Mutations in a helical minibinder against ribosomal protein uS15

A phenylalanine side chain, projecting from a helix rich in charged residues, was the most distinctive feature of the site on small ribosomal subunit protein uS15. All structures and binding outcomes described here were computational predictions, and none was measured.

Target sequence: MGRMHAPGKGLSQSALPYRRSVPTWLKLASDDVKEQIYKLAKKGLTPSQIGVILRDSHGVAQVRFVTGNKILRILKSKGLAPDLPEDLYHLIKKAVAVRKHLERNRKDKDAKFRLILIESRIHRLARYYKTKRVLPPNWKYESSTASALVA

Starting design, 82 residues: SGKRRRRRRRQRRMLRKFERVLRFILRRARRRGGRLTRREREEAREEAYDVMDYMIDLMGDDADEDFIEEMLRLIRRFLRRL

The predicted pose of the binder on its target:
């Protein structure tokens, strides 16, 4: 399923409609912490890796609630994360929902197989978008941080 | 060697998982108890190949030529049952 992707037309801050304000918990963070997030993302680190580094290296009070999900939101607001094509977004959303269901219902083998099918479709579609340069060539679906991609 | 033995065990686990996923695709496609339409068969076939490609990528270097041939044998058996 190859769908036209819109972000190839002016990628700066056009995907972030509410850029005038930041989350309340981030308003108290130092500019130094924010700059570290941007620098680590530019080095290719994932939001989860960035979170670990910040909590290991900086004052816990400023980063206490900083998770990979919130770091991804910060990066999206600055335009440092790629926009997901709509069809890939919906597949990942479906995978997150099935995975959440499996956390509550570990005996549901049909859902387990259904998740494998969804993840294989995500894999194929991501590869397609990498060949079209809609996604970075090093983009990777990770189930551990997928909820942040579609939150 | 120990590295080769570990690779074979990983291959066998993935082949068993692949076979179970293929049976799930077939069961799901036949849920309504009738013959599959041409479109339904094409979709099931596409799903099977998507899973194979995904599992080959997950295996990385452990996906040798023999492993891929075994996956293809499972696909051919699956296609005959569609």
């Amino acid at each position: 399923m190859g769908r036209m992707h819109a972000p190839g037309k002016g990628l700066s801050q056009s995907a972030l409609p509410y850029r005038r304000s930041v989350p309340t918990w981030l308003k108290l963070a130092s500019d130094d912490v924010k700059e570290q997030i941007y620098k680590l993302a530019k080095k290719g680190l994932t939001p989860s890796q960035i979170g670990v580094i910040l909590r290991d290296s900086h004052g816990v009070a400023q980063v206490r609630f900083v998770t990979g999900n919130k770091i991804l939101r910060i990066l999206k607001s600055k335009g440092l994360a790629p926009d997901l094509p709509e069809d890939l977004y919906h597949l990942i959303k479906k995978a997150v929902a099935v995975r959440k269901h499996l956390e509550r219902n570990r005996k549901d083998k049909d859902a387990k197989f259904r998740l494998i099918l969804i993840e294989s479709r995500i894999h194929r579609l991501a590869r397609y978008y990498k060949t079209k340069r809609v996604l970075p060539p090093n983009w990777k679906y990770e189930s551990s941080t997928a909820s942040a991609l579609v939150a | 060697s120990g590295k080769r033995r570990r690779r074979r065990r990983r291959q066998r686990r993935m082949l068993r998982k692949f076979e179970r996923v293929l049976r799930f695709i077939l069961r799901r496609a036949r849920r309504r108890g009738g013959r599959l339409t041409r479109r339904e068969r094409e979709e099931a076939r596409e799903e099977a190949y998507d899973v194979m490609d995904y599992m080959i990528d997950l295996m990385g270097d452990d996906a040798d030529e023999d492993f891929i041939e075994e996956m293809l044998r499972l696909i051919r058996r699956f296609l005959r049952r569609l």

The binder's first helix set R20, V21, F24 and I25 against a nonpolar patch formed by target F113, I116 and L117, with binder R27 paired to target D110. Its second helix offered E46, D50 and D53 to target arginines R121, R124 and R127, while binder Y54 and D57 met target H123. Each candidate was made from, and compared with, the best design so far, called the incumbent. Mutations always refer to the binder and were carried forward only where stated.

(1) F24L with D53Y scored far below the starting design. Binder F24 had rested against target D110, F113 and L117, and binder D53 had formed a salt bridge with target R127. The candidate could not be placed reliably, so the loss of the ring, the charge pair or both may have been responsible.

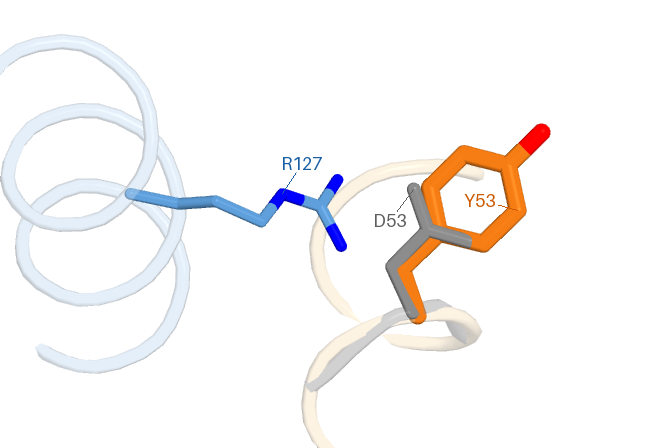
D53Y near target R127, with the candidate overlaid on the earlier pose; close-ups show the old side chain in gray, the new in orange and target residues in blue. Dashes in these pictures mark polar contacts in a single prediction; only those that persist from model to model count as bonds in the text.

(2) I25A with R28T scored below the starting design. On the first helix, alanine only grazed target L117 where isoleucine had lain against it, and threonine lost the arginine's marginal contact with the same residue. Binder V21 and E47 now met that leucine, but apparently did not compensate.

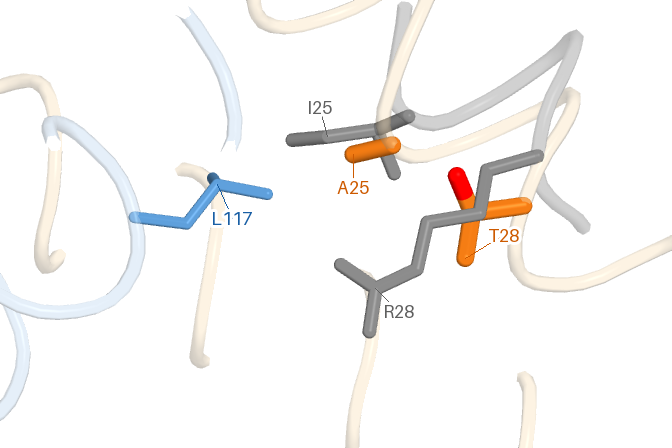
I25A and R28T beside target L117.

(3) E46Q with E47D scored above the starting design and became the incumbent. On the second helix, Q46 gave up a salt bridge to target R124. Binder D47, however, settled against target L117, which the glutamate had only brushed, and paired with target R121, while binder D50 lost its own bridge to that arginine. The shorter acid may have fitted better where the nonpolar patch met the basic one, although neither mutation was tested alone.

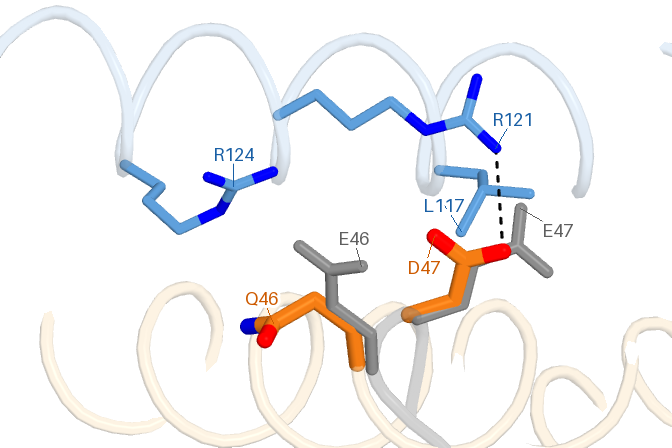
E47D and E46Q with target L117, R121 and R124.

(4) The candidate carrying R20N and F24I scored far below the incumbent. Binder F24 had spanned target D110, F113, R114 and L117, whereas isoleucine reached only F113, a contact that position 20 now lost. The bridge from binder R27 to target D110 and the contact of binder K17 with target I116 also disappeared, though binder Q46 gained contact with target R124. A branched side chain probably could not cover the surface served by a flat ring.

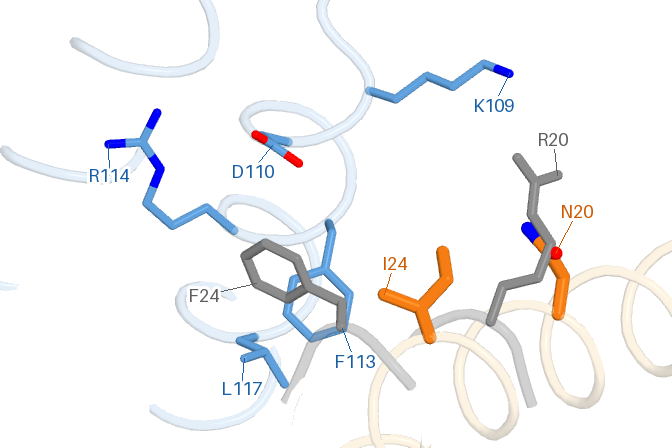
F24I and R20N with target K109, D110, F113, R114 and L117.

(5) Combining F24V with D57R gave a design that scored far below the incumbent. No dependable binding arrangement was predicted. Valine removed the ring beside target F113, and arginine reversed the charge of a residue that had hydrogen-bonded to target H123, in an already basic region. Either change could have been costly.

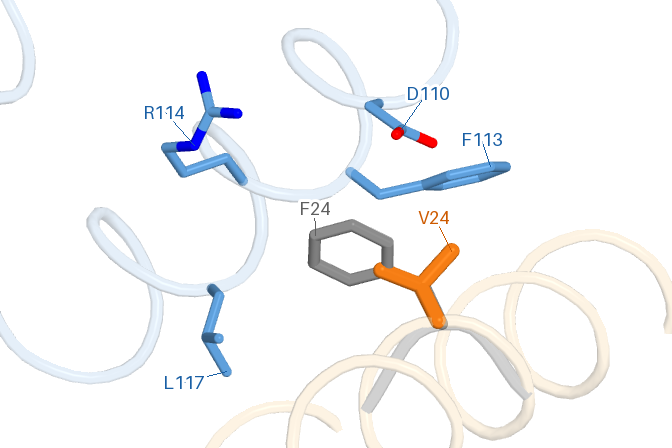
F24V overlaid on the earlier pose, with target D110, F113, R114 and L117.

(6) F24H with R28V scored below the incumbent. Histidine stayed against target D110 and F113 but no longer reached R114 or L117. Valine removed a positive charge near target R121 and made no lasting contact itself. Any relief from repulsion seemed to be outweighed, plausibly because the smaller, more polar ring covered less of the patch.

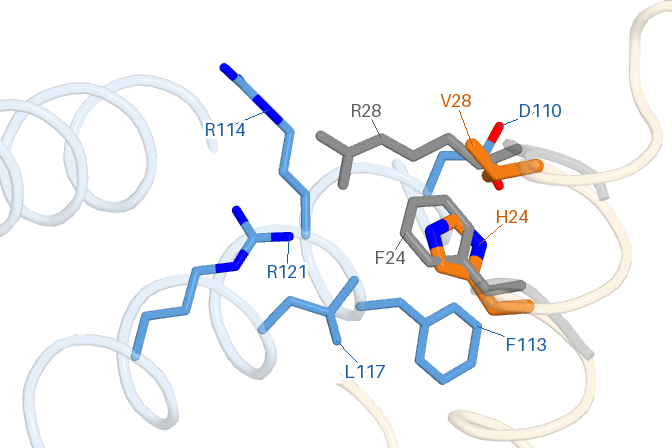
F24H and R28V with target D110, F113, R114, L117 and R121.

(7) Q46N and D57E together scored below the incumbent. Asparagine lost the faint contact with target R124, while glutamate remained against target H123 without the aspartate's hydrogen bond. Both mutations preserved the functional group and changed its reach by one methylene, suggesting that geometry mattered at one or both positions.

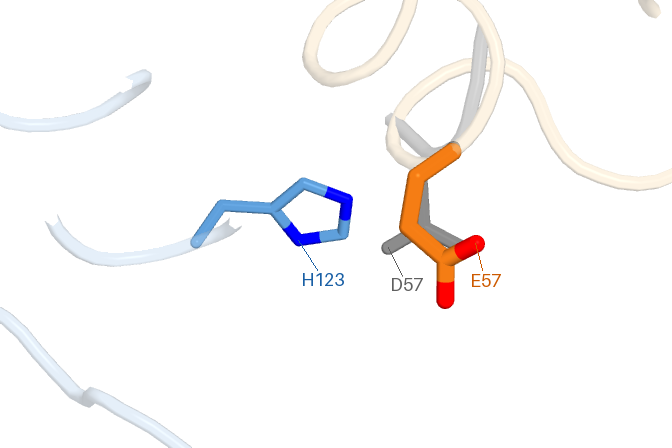
D57E beside target H123.

(8) I25T with R28Q scored about level with the incumbent, which was retained. Threonine only skimmed target L117, and glutamine removed the like charge near target R121 without finding a partner. Close packing at position 25 thus appeared dispensable here, unless reduced repulsion had offset its loss.

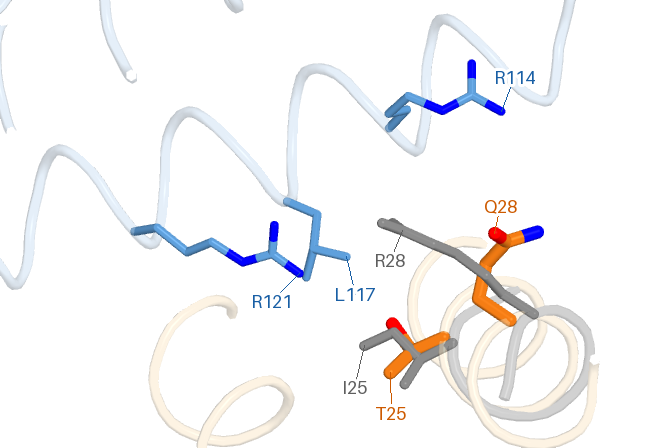
R28Q and I25T with target R114, L117 and R121.

(9) With R20M and Y54S, the design scored far below the incumbent. Its position on the target was uncertain. Binder Y54 had lain across target E119, S120 and H123 and hydrogen-bonded to E119, a span too great for serine. This was the likelier cause, since methionine retained a long chain that might meet target F113, but the effects were not separated.

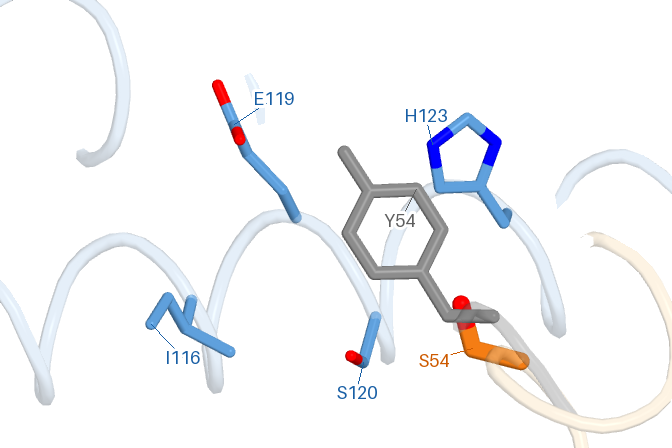
Y54S with target I116, E119, S120 and H123.

(10) V21A with F24N scored far below the incumbent. No reliable complex emerged. Binder V21 had contacted target F113 and I116, about one helical turn from binder F24. Shrinking both residues and making one polar probably removed much of the first helix's hydrophobic contact.

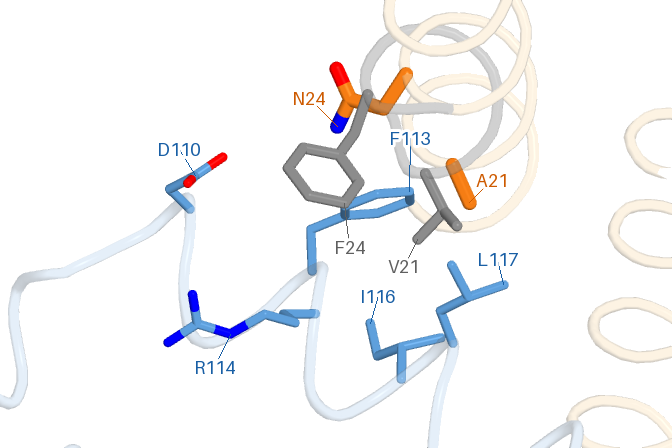
F24N and V21A with target D110, F113, R114, I116 and L117.

(11) The pair F24Y and V51A scored below the incumbent. Tyrosine preserved the contacts with target D110, F113, R114 and L117. On the second helix, alanine lost the valine's contact with target I116 and only brushed L117 and S120, while binder D47 no longer rested on target L117. Looser packing was a plausible cause, though a penalty for the added hydroxyl could not be excluded.

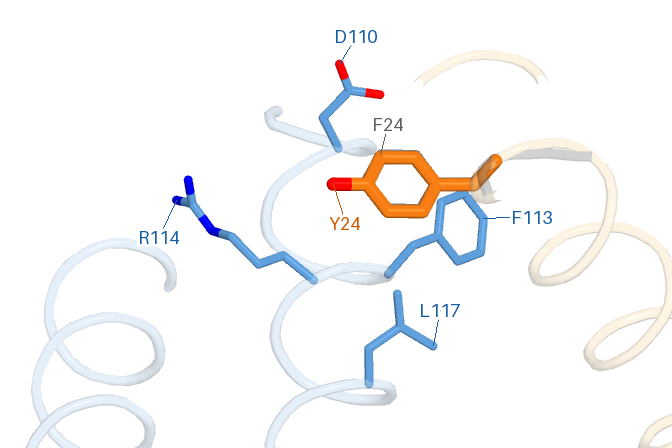
F24Y with target D110, F113, R114 and L117, the old binder overlaid on the new pose.

(12) K17L with D57Y scored above the incumbent, and both mutations were carried forward. On the first helix, leucine contacted target F113 as well as I116, which the lysine had already reached. Tyrosine stayed against target H123 but lost the aspartate's hydrogen bond, showing that this bond was not essential. The gain could have come from fuller coverage of the nonpolar patch, removal of a lysine near a basic surface, or an aromatic partner for the histidine.

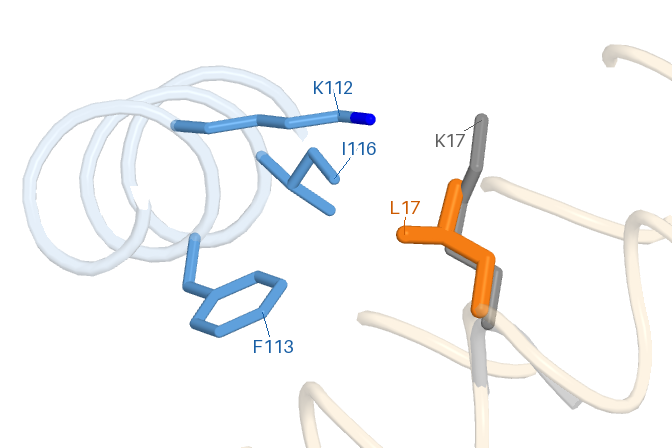
K17L with target K112, F113 and I116.

(13) R20G with R27A scored much the same as the new incumbent and was not adopted. Glycine gave up most of the contact with target F113 but removed a positive charge near target K109 and K112. Alanine abolished the salt bridge to target D110. Either these arginines contributed little, or the losses and the relief from repulsion cancelled.

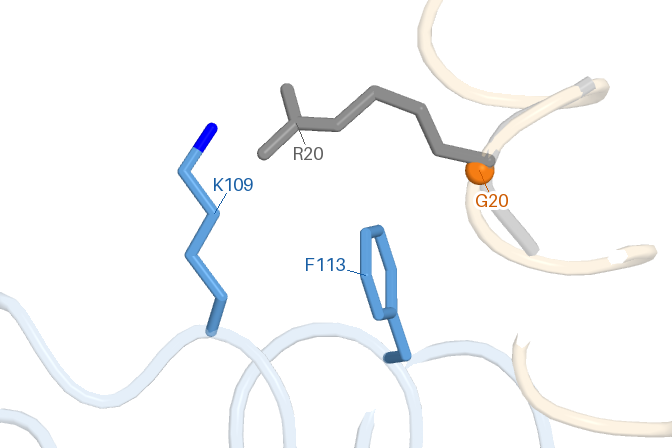
R20G with target K109 and F113.

(14) The design bearing L17D and R20L scored on a par with the incumbent, which stayed in place. Aspartate exchanged the contacts with target F113 and I116 for a salt bridge to K112. Binder L20 maintained contact with target F113, and binder M55 newly met target I116. Position 17 therefore seemed to lie on a boundary where either nonpolar contact or charge pairing could serve.

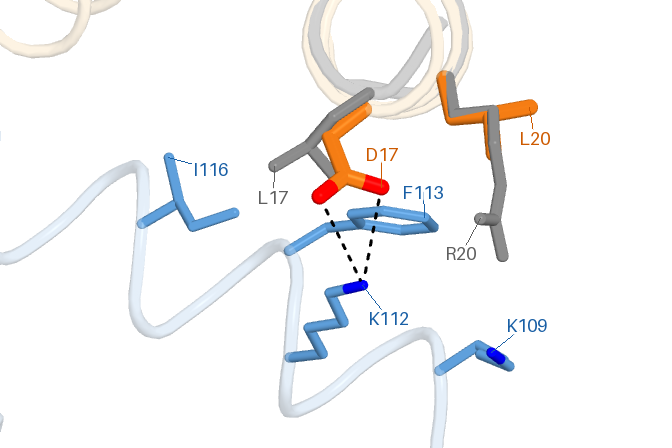
L17D and R20L with target K109, K112, F113 and I116.

(15) I25W with Y54F scored far below the incumbent. Tryptophan still contacted target L117, and phenylalanine still lay across target E119, S120 and H123, so the only evident loss was the hydrogen bond to E119. That bond may have been important, or the bulky indole may have fitted poorly. The contacts alone did not explain so large a fall.

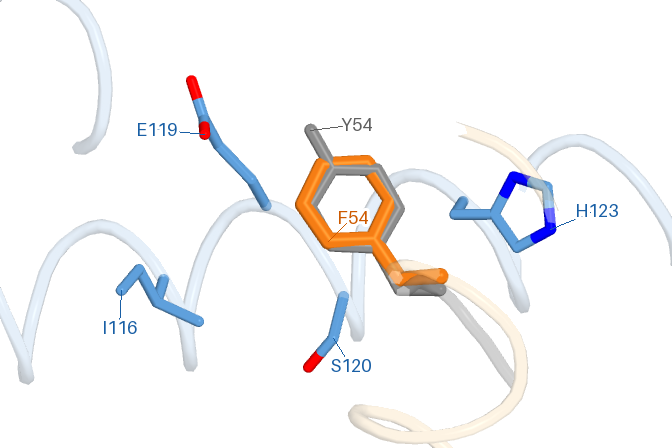
Y54F with target I116, E119, S120 and H123.

(16) R20K and D50E scored roughly even with the incumbent and were not kept. Lysine held the contact with target F113 without sitting close to K109 and K112. The longer acid at position 50 bridged target R121 as well as R124, but binder D47 lost its contact with target L117. An added salt bridge thus brought no net gain, perhaps because that arginine already had a partner.

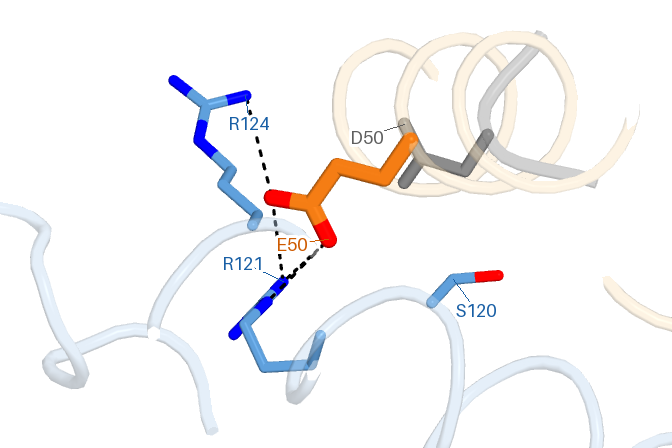
D50E with target S120, R121 and R124.

(17) Introducing D47E and Y54R produced a candidate that scored far below the incumbent. The binder shifted, and neither new residue engaged the target consistently. Position 47 lost target L117 and R121, and position 54 lost target E119, S120 and H123. Because the starting design had accommodated glutamate at 47, suspicion fell mainly on the arginine, which replaced a ring with a positive charge near a basic surface.

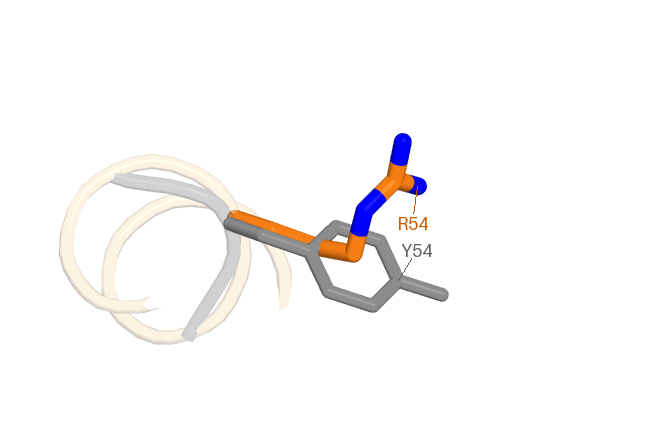
Y54R, with the old binder overlaid on the new pose and no target residue near enough to be drawn.

(18) I25L with R27M scored about level with the incumbent and was set aside. Leucine made only glancing contact with target L117, and methionine could not sustain the salt bridge to target D110. Together with candidates 8 and 13, this suggested that both interactions were secondary.

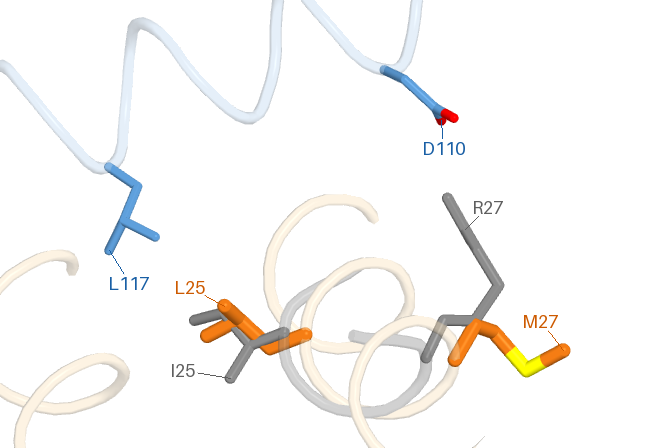
I25L and R27M with target D110 and L117.

(19) V21W with D47Y scored far below the incumbent. The binder could not be positioned with confidence. Large rings replaced small residues that had fitted against target F113 and I116 (position 21) and L117 (position 47), and the acid paired with target R121 was removed. Crowding was a reasonable inference, possibly compounded by the lost charge.

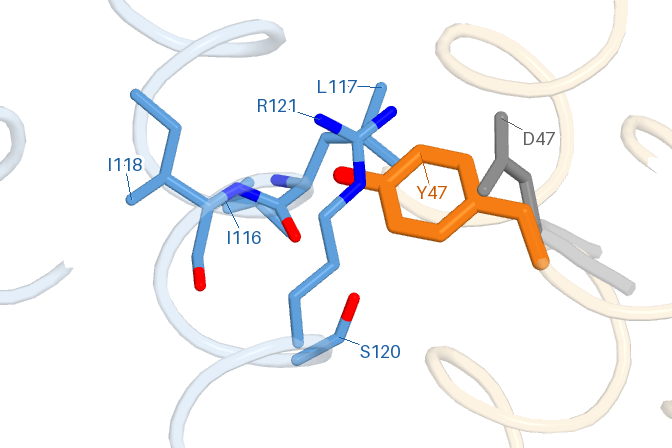
D47Y overlaid on the earlier pose, with target I116, L117, I118, S120 and R121.

The best design overall was candidate 12, which carried K17L, E46Q, E47D and D57Y. It scored far above the starting design, and its interface was predicted with confidence.

Final sequence: SGKRRRRRRRQRRMLRLFERVLRFILRRARRRGGRLTRREREEARQDAYDVMDYMIYLMGDDADEDFIEEMLRLIRRFLRRL

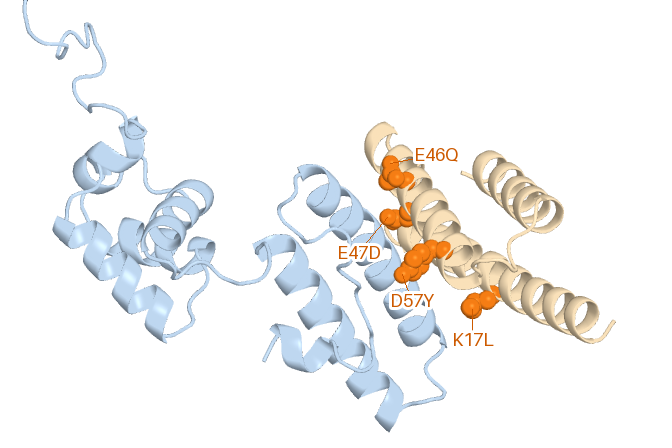
The whole final complex, with the target in pale blue, the binder in pale orange and side chains that differ from the start as orange spheres.

Because mutations came in pairs, preferences at single positions remained inferences. Over target F113, I116 and L117, the predictions favored a nonpolar binder surface built around F24, supported by compact valines at 21 and 51. Every candidate that replaced F24 scored below its incumbent, less severely when the replacement was aromatic. Leucine suited binder position 17, although aspartate served about equally well alongside R20L.

Farther along the target helix, the predictions favored aspartate at binder position 47 for target R121, an acid of either length at 50 for target R124, and tyrosines at 54 and 57 around target H123, the former also hydrogen-bonding to target E119. Binder positions 20, 25, 27 and 28 tolerated some substitutions. The changes to avoid, according to the predictions, were losing the ring at 24, replacing the tyrosine at 54, and placing bulky aromatics at 21, 25 or 47.